A nanobody against a hotdog fold thioesterase

The target is a hotdog fold thioesterase from Natronoglycomyces albus. Its site combines helices and a strand near the N-terminus with a second helical stretch and the loop after it. All structures here are computed, and outcomes reflect predictions rather than measured affinities.

Target sequence: MSAGALGKWMGIDAIRADSTGSEARMPVEGNTQPYGLLHGGATAALCETVGSVSAMLHAGPGKIAVGVDLNITHHRPVMDGYIVAKATAAHLGRTSAVYEIVVTTEEEGKRVATARLSCTIMPDPTA

Starting nanobody sequence: QVQLVESGGGLVRPGGSLRLSCAASGSDITLFNMGWYRQAPGKQRELVARISFVGSTNYADSVKGRFTISRDNAKNAVYLQMNSLKPEDTAVYYCNAENVFNGALEYWGQGTQVTVSS

Predicted complex (target, then binder):
């Protein structure tokens, strides 16, 4: 799974990734809502991305990880700079994976959002 | 920044085999979807084979059963085994890497010529 065109549009920059977690950064610039604050949907898309990459790495070849639920709570508005999302595995099973995600401001480490992504692992239908 | 260098191209008779290699440097390819594309004179570049960062593969209909893509992340390399080659496989073959987080981080090699001719 790839963030593809959406990741390009959002300016996502990978920091690290493995099956136990991923970390990526994203600029506020270009991802704002009409009042100039970081759009909550952009934060959610970043969370989905970091969780999904780790879930795919856990699933491995011949399988896919499909997102089932994304829960996100927004704590803090952000007007500039970058945010960082860090996914950490909460459960790595044969048929499911769950990641907890914390989003912070890059410069000061202020909490921006808290999320959880749950995925189902199934055979790759295109394999 | 990733640099990709293809090798293994050449002249081969119809029915022959070649193995292309793509050596990557500057960053490891673990978090990249990798692929081989080809472009014949006067034609548009077309996908030949892709291998995702988790190892899943996809092939153009015209090469299914004859070509096999593989990756070796430890060697930072991608390969294309080409069997039962036909004159219509004649093209410059390019290695491609696309980052799984951000598709703007896409890199191309300079290409290697494959010529299938009597």
């Amino acid at each position: 799974m790839s963030a593809g065109a959406l990741g390009k549009w959002m300016g996502i920059d990978a920091i690290r990734a493995d099956s136990t977690g991923s970390e990526a950064r994203m600029p506020v610039e270009g991802n704002t809502q009409p009042y100039g604050l970081l759009h909550g949907g952009a934060t959610a898309a970043l969370c989905e991305t970091v969780g999904s990459v780790s879930a795919m790495l856990h699933a491995g070849p011949g399988k896919i990880a499909v997102g089932v639920d994304l829960n996100i709570t927004h704590h803090r508005p952000v007007m500039d700079g970058y945010i960082v999302a860090k996914a950490t595995a909460a459960h790595l099973g044969r048929t499911s994976a769950v990641y907890e995600i914390v989003v912070t401001t890059e410069e000061e480490g202020k909490r921006v959002a808290t999320a959880r992504l749950s995925c189902t692992i199934m055979p790759d239908p295109t394999a | 920044q990733v640099q990709l260098v293809e090798s293994g191209g050449g002249l081969v008779r119809p029915g022959g085999s070649l193995r292309l290699s793509c050596a990557a440097s500057g960053s490891d390819i673990t978090l990249f979807n990798m692929g081989w594309y080809r472009q014949a004179p006067g034609k548009q570049r077309e996908l030949v084979a892709r291998i995702s960062f988790v190892g899943s593969t996809n092939y153009a209909d015209s090469v299914k059963g004859r070509f096999t893509i593989s990756r070796d992340n430890a060697k930072n390399a991608v390969y294309l085994q080409m069997n039962s080659l036909k004159p219509e496989d004649t093209a410059v073959y390019y290695c491609n890497a696309e980052n799984v987080f951000n598709g703007a981080l896409e890199y191309w090699g300079q290409g290697t010529q494959v010529t299938v001719s009597s």

Numbering is sequential along each chain, with no antibody scheme. At the start, the binder's CDR1 rests Leu31 on target Ala17, while CDR2 lays Phe53 and Val54 over target Met56 and Leu57. In CDR3, Phe101 sits in a largely nonpolar patch, and Asn102 lies against target Gly7 and Lys8, hydrogen bonding to the Ile12 backbone. Replacements are all in the binder, and each mutant is made from the running best and compared with it.

In silico, Gly55 to Asn should lower affinity for the target. This CDR2 glycine only grazes target Pro61, and the mutant cannot be placed with confidence. The loop may need glycine's flexibility, but the contacts do not settle this. Gly55 stays.

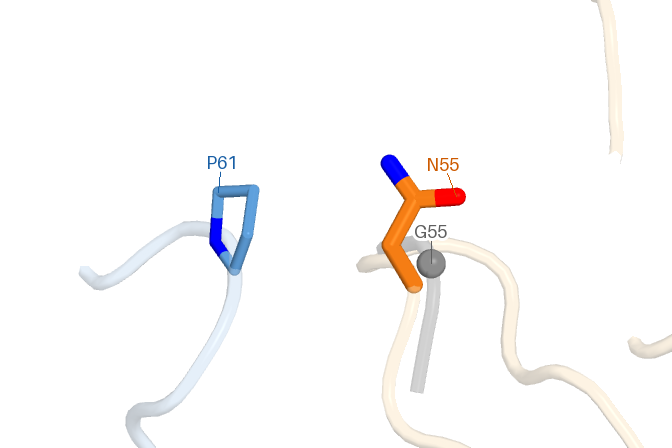
Gly55 to Asn near target Pro61, with the old side chain gray, the new one orange and target residues blue. These views use one predicted model apiece and draw its polar contacts as dashes; only those that persist from model to model count as bonds in the text.

Leu31 to Ile together with Phe53 to Ile is predicted to be unfavorable for binding. Leu31 meets target Ala17, and Phe53 covers target Val53, Met56 and Leu57; the mutant has no reliable pose. Isoleucine branches close to the backbone and may fit either spot poorly, though the two effects cannot be separated. Neither is kept.

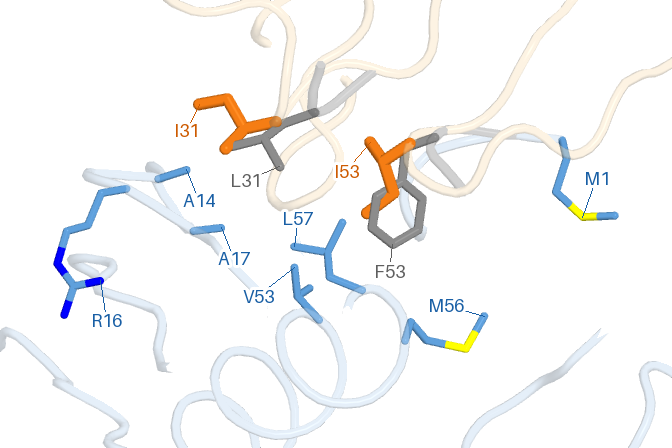
Leu31 to Ile and Phe53 to Ile, with target Ala17, Val53, Met56 and Leu57.

If the binder is edited by Ser56 to Thr, it is expected to bind about as strongly. The CDR2 serine brushes target Pro61, Gly62 and Asp124, whereas threonine hydrogen bonds to the Gly62 backbone. That bond brings no clear gain, so serine remains.

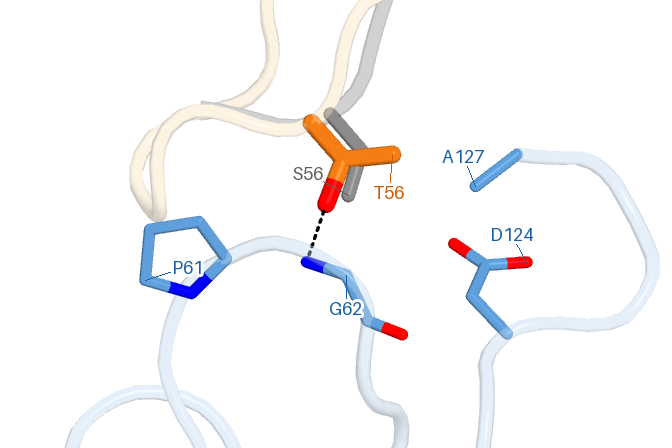
Ser56 to Thr beside target Pro61, Gly62 and Asp124.

Predicted binding after Phe101 to Trp with Asn102 to Gly is reduced. Phe101 contacts target Ile12, Ala14, Ala17, Ala24, Thr49, Val50 and Val53, and Asn102 supplies the bond to Ile12. The mutant's placement is uncertain. Tryptophan may be too bulky, or the asparagine side chain may be missed; both replacements are dropped.

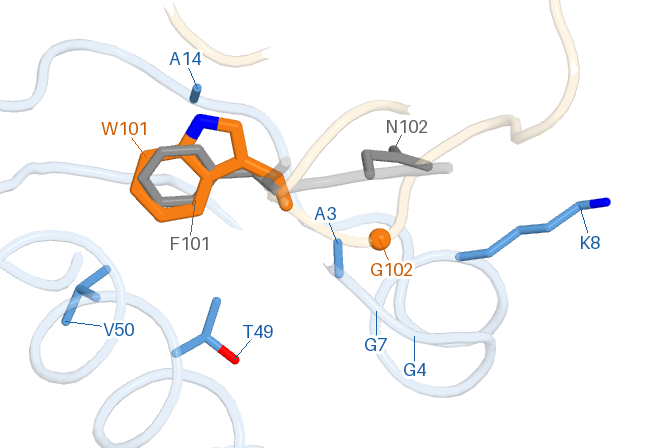
Phe101 to Trp and Asn102 to Gly, with target Gly7, Lys8, Ala14 and Thr49.

In the Ser56 to Val variant, the modelled interaction is weaker than in the running best. Serine's light touch near target Gly62 gives way to an unresolved pose, and the mutant is set aside. Valine resembles the tolerated threonine in shape but lacks its hydroxyl, suggesting that this position prefers a polar group.

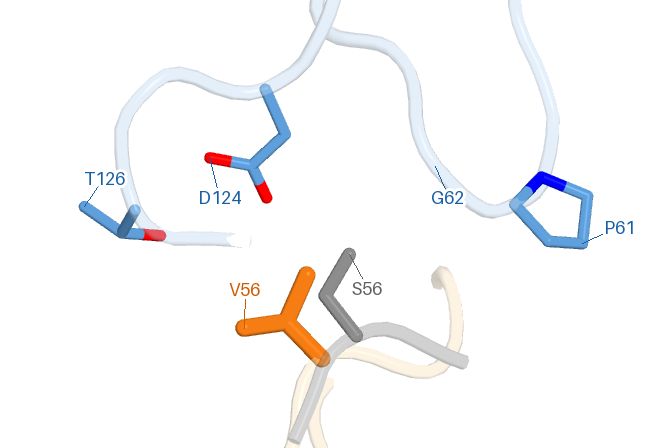
Ser56 to Val near target Pro61, Gly62 and Asp124.

In silico, Phe101 to Gly should lower affinity. It removes the whole side chain from the patch around target Ile12, Ala14 and Thr49, and no dependable complex emerges. The patch probably needs some nonpolar filling, and glycine may also loosen CDR3. It is not kept.

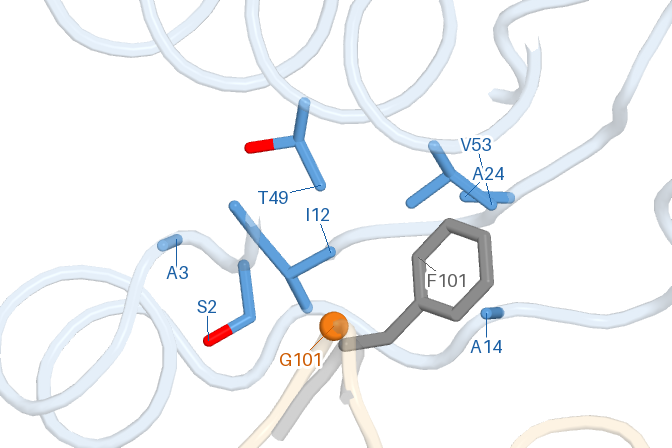
Phe101 to Gly, with target Ile12, Ala14, Ala24, Thr49 and Val53.

Leu31 to Ser is predicted to be favorable for binding. Leucine presses on target Ala17, while serine only skims Ala14 and Ala17, and the binder's neighboring Thr30 gains contact with target Leu57. A smaller side chain may let CDR1 settle more comfortably beside the strand. This mutant becomes the running best.

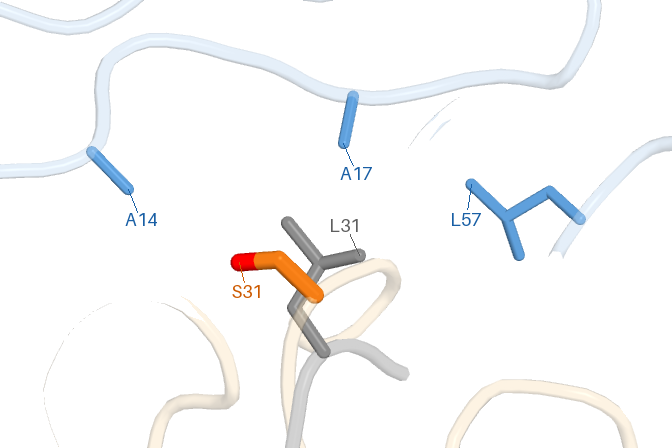
Ser31 replacing Leu, with target Ala14, Ala17 and Leu57.

With Ser31 to Arg, the binder is expected to bind much less strongly. Serine sits lightly by target Ala14 and Ala17, but the arginine mutant finds no convincing pose. A long, positive side chain may be crowded here or repelled by target Arg16. Ser31 stays.

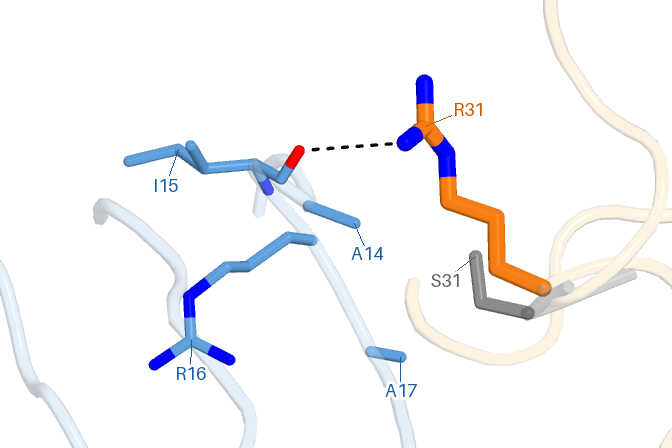
Ser31 to Arg beside target Ala14, Ile15, Arg16 and Ala17.

Computed binding after Thr30 to Trp is sharply reduced. Threonine leans on target Leu57, and with tryptophan the complex cannot be modelled reliably. The large ring system probably does not fit between CDR1 and the target, so Thr30 is retained.

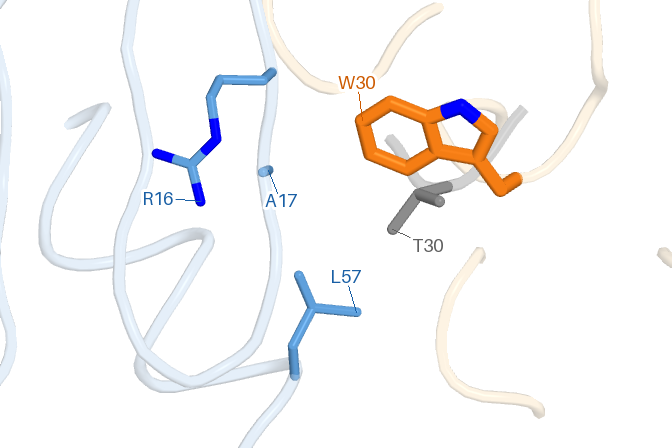
Thr30 to Trp, with target Arg16, Ala17 and Leu57.

In the Val100 to Ser variant, predicted binding is weaker than in the running best. This CDR3 valine touches target Val53, whereas serine makes a backbone-to-backbone hydrogen bond with target Ala3. That bond may not make up for losing a nonpolar, branched side chain. Val100 stays.

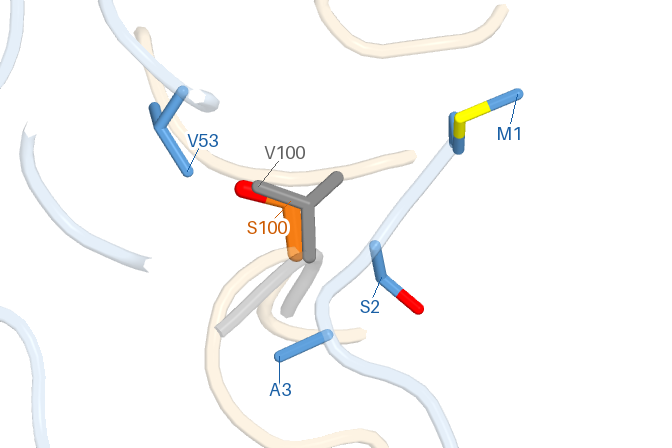
Val100 to Ser, with target Met1, Ser2, Ala3 and Val53.

In silico, Phe53 to Leu should lower affinity greatly. The ring spans target Val53, Met56 and Leu57, and leucine leaves the pose in doubt. Together with the earlier isoleucine double mutant, this suggests that the surface wants a broad, flat side chain as well as a hydrophobic one. Phe53 remains.

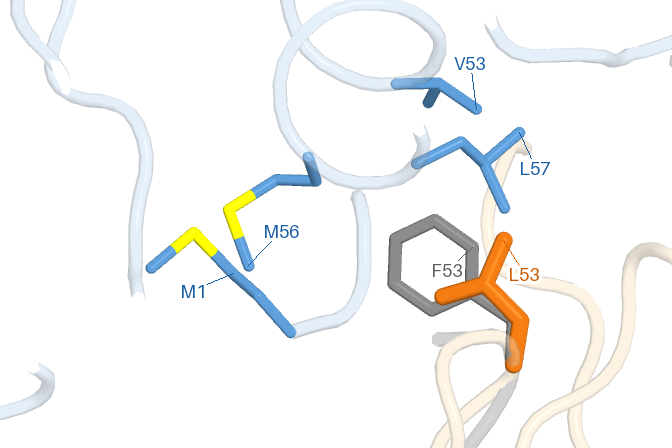
Phe53 to Leu against target Val53, Met56 and Leu57.

Ser56 to Asn together with Gly103 to Ser is predicted to be favorable for binding. Both old residues make only glancing contact in the running best. Asn56 now rests on target Pro61 and hydrogen bonds to the Gly62 backbone, while Ser103 lies against target Gly4 with a backbone-to-backbone bond. Either could account for the gain, and both enter the running best.

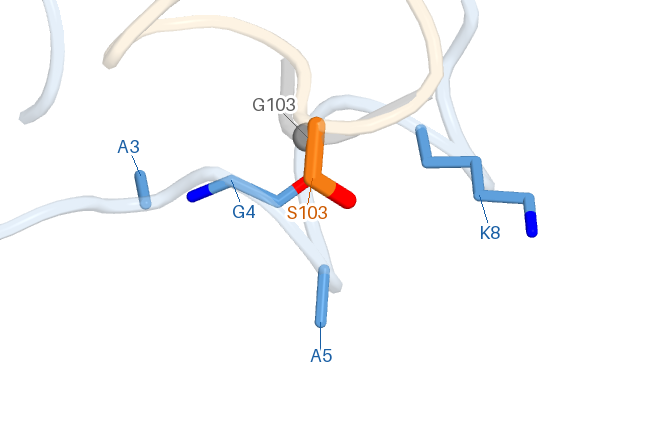
Gly103 to Ser, with target Ala3, Gly4, Ala5 and Lys8.

If edited by Val54 to Asp, the binder is expected to bind far less strongly. Valine sits on target Met56, Leu57 and Gly60, and the aspartate mutant has no trustworthy placement. Pressing a charge against this nonpolar surface is likely costly. Val54 is retained.

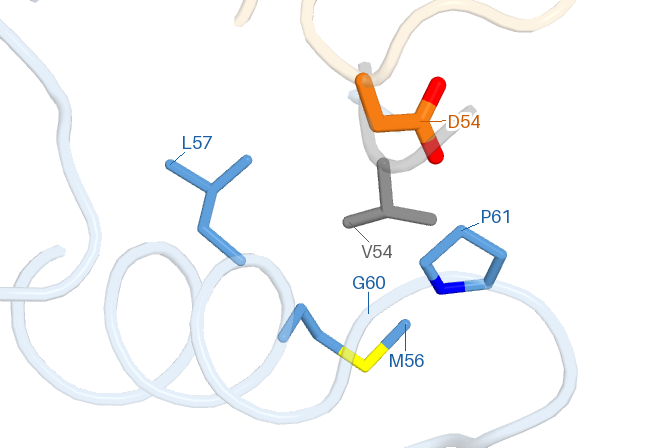
Val54 to Asp near target Met56, Leu57, Gly60 and Pro61.

Modelled binding after Phe101 to Glu is greatly reduced. Of the ring's contacts, glutamate keeps only target Thr49 and Val53, and the binder's Val100 also loses its hold on target Val53. A carboxylate probably finds little here to replace the water it sheds. The replacement is discarded.

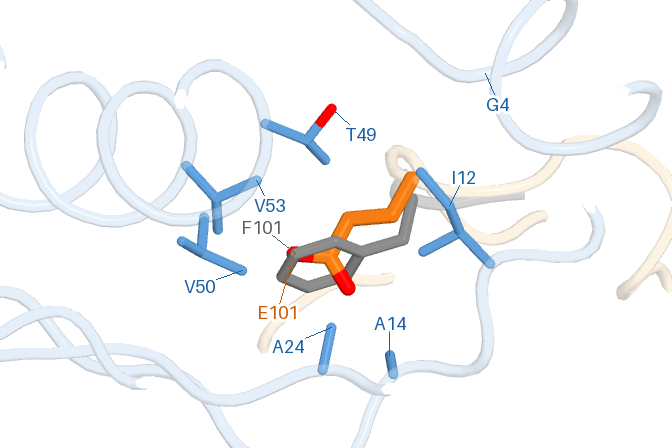
Phe101 to Glu among target Ile12, Ala14, Thr49 and Val53.

In the Phe101 to Val variant, predicted binding is much stronger than in the running best. Valine keeps only target Ile12, Ala14 and Thr49, but CDR1 gains: Thr30 packs against target Ala17 and hydrogen bonds to its backbone, and Ser31 bonds to the Ala14 backbone. Meanwhile, binder Val54, Val100 and Ser103 lose their links to target Gly60, Val53 and Gly4, respectively. A compact nonpolar side chain may fill enough of the patch while letting CDR1 reach the strand. This becomes the running best.

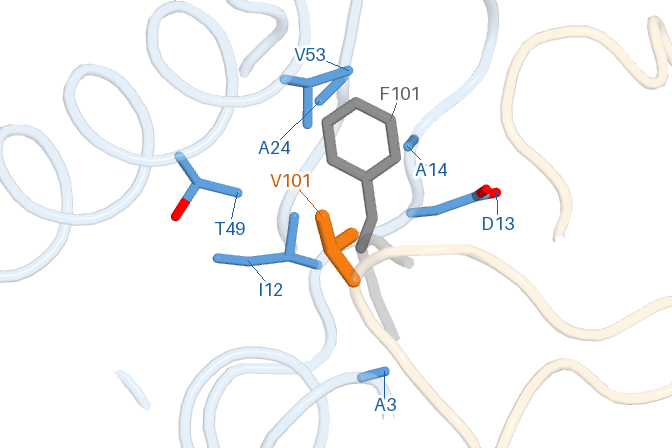
Phe101 to Val among target Ile12, Ala14, Thr49 and Val53.

In silico, Thr30 to Val with Ser103 to Leu should lower affinity sharply. Val30 touches target Ala17 and Leu57 but lacks threonine's hydrogen bond, and binder Ser31 loses its packing on target Ala14 and its bonds to the Ala14 and Ile15 backbones. Leu103, unlike the loosely engaged serine, packs against target Gly4 and Ala5 and bonds to Gly4, and binder Val54 regains target Gly60. The lost CDR1 bonds plausibly outweigh these gains, though neither replacement is tested alone. Both are dropped.

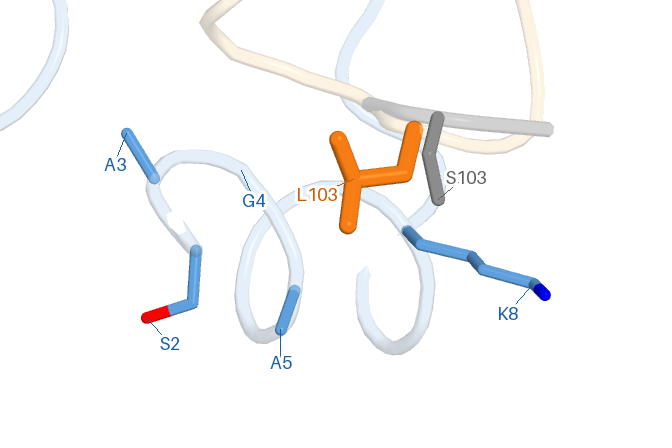
Ser103 to Leu, with target Ala3, Gly4, Ala5 and Lys8.

The overall best design carries Leu31 to Ser, Ser56 to Asn, Phe101 to Val and Gly103 to Ser. Its interface is modelled with confidence, and it is predicted to bind far better than the starting nanobody.

Final sequence: QVQLVESGGGLVRPGGSLRLSCAASGSDITSFNMGWYRQAPGKQRELVARISFVGNTNYADSVKGRFTISRDNAKNAVYLQMNSLKPEDTAVYYCNAENVVNSALEYWGQGTQVTVSS

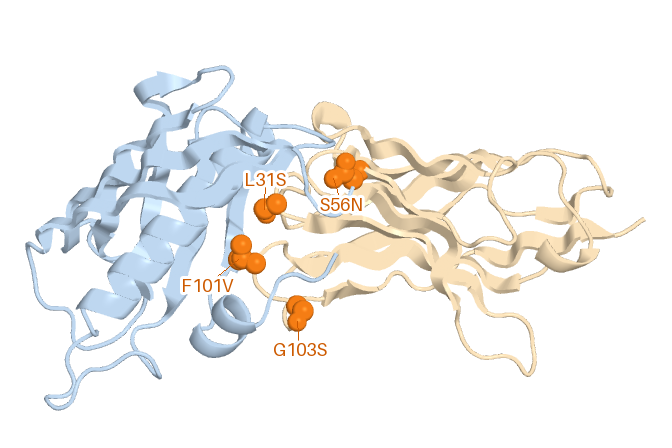
The final complex, with the target pale blue, the binder pale orange and side chains that differ from the start as orange spheres.

The predictions favor small polar residues along the target strand from Asp13 to Ala17. Binder Thr30 and Ser31 hydrogen bond to its backbone, Asn99 bonds to Asp13 and the Ala14 backbone, and Leu105 rests on Asp13. Over target Met56 and Leu57, they favor an aromatic ring at binder position 53 and a nonpolar residue at 54, followed by Gly55 and a polar residue at 56 that can reach the target's Gly62 backbone.

In CDR3, they favor valine at 100 and a compact nonpolar side chain at 101, facing target Ile12, Ala14 and Thr49. Binder Asn102 holds the Ile12 backbone and, with Ala104, covers target Lys8. The changes to avoid are bulk at 30 or 31, an aliphatic residue at 53, negative charge at 54 or 101, and stripping 101 down to glycine. Extra contacts alone are a poor guide, since a smaller side chain can do better when its neighbors gain a closer fit.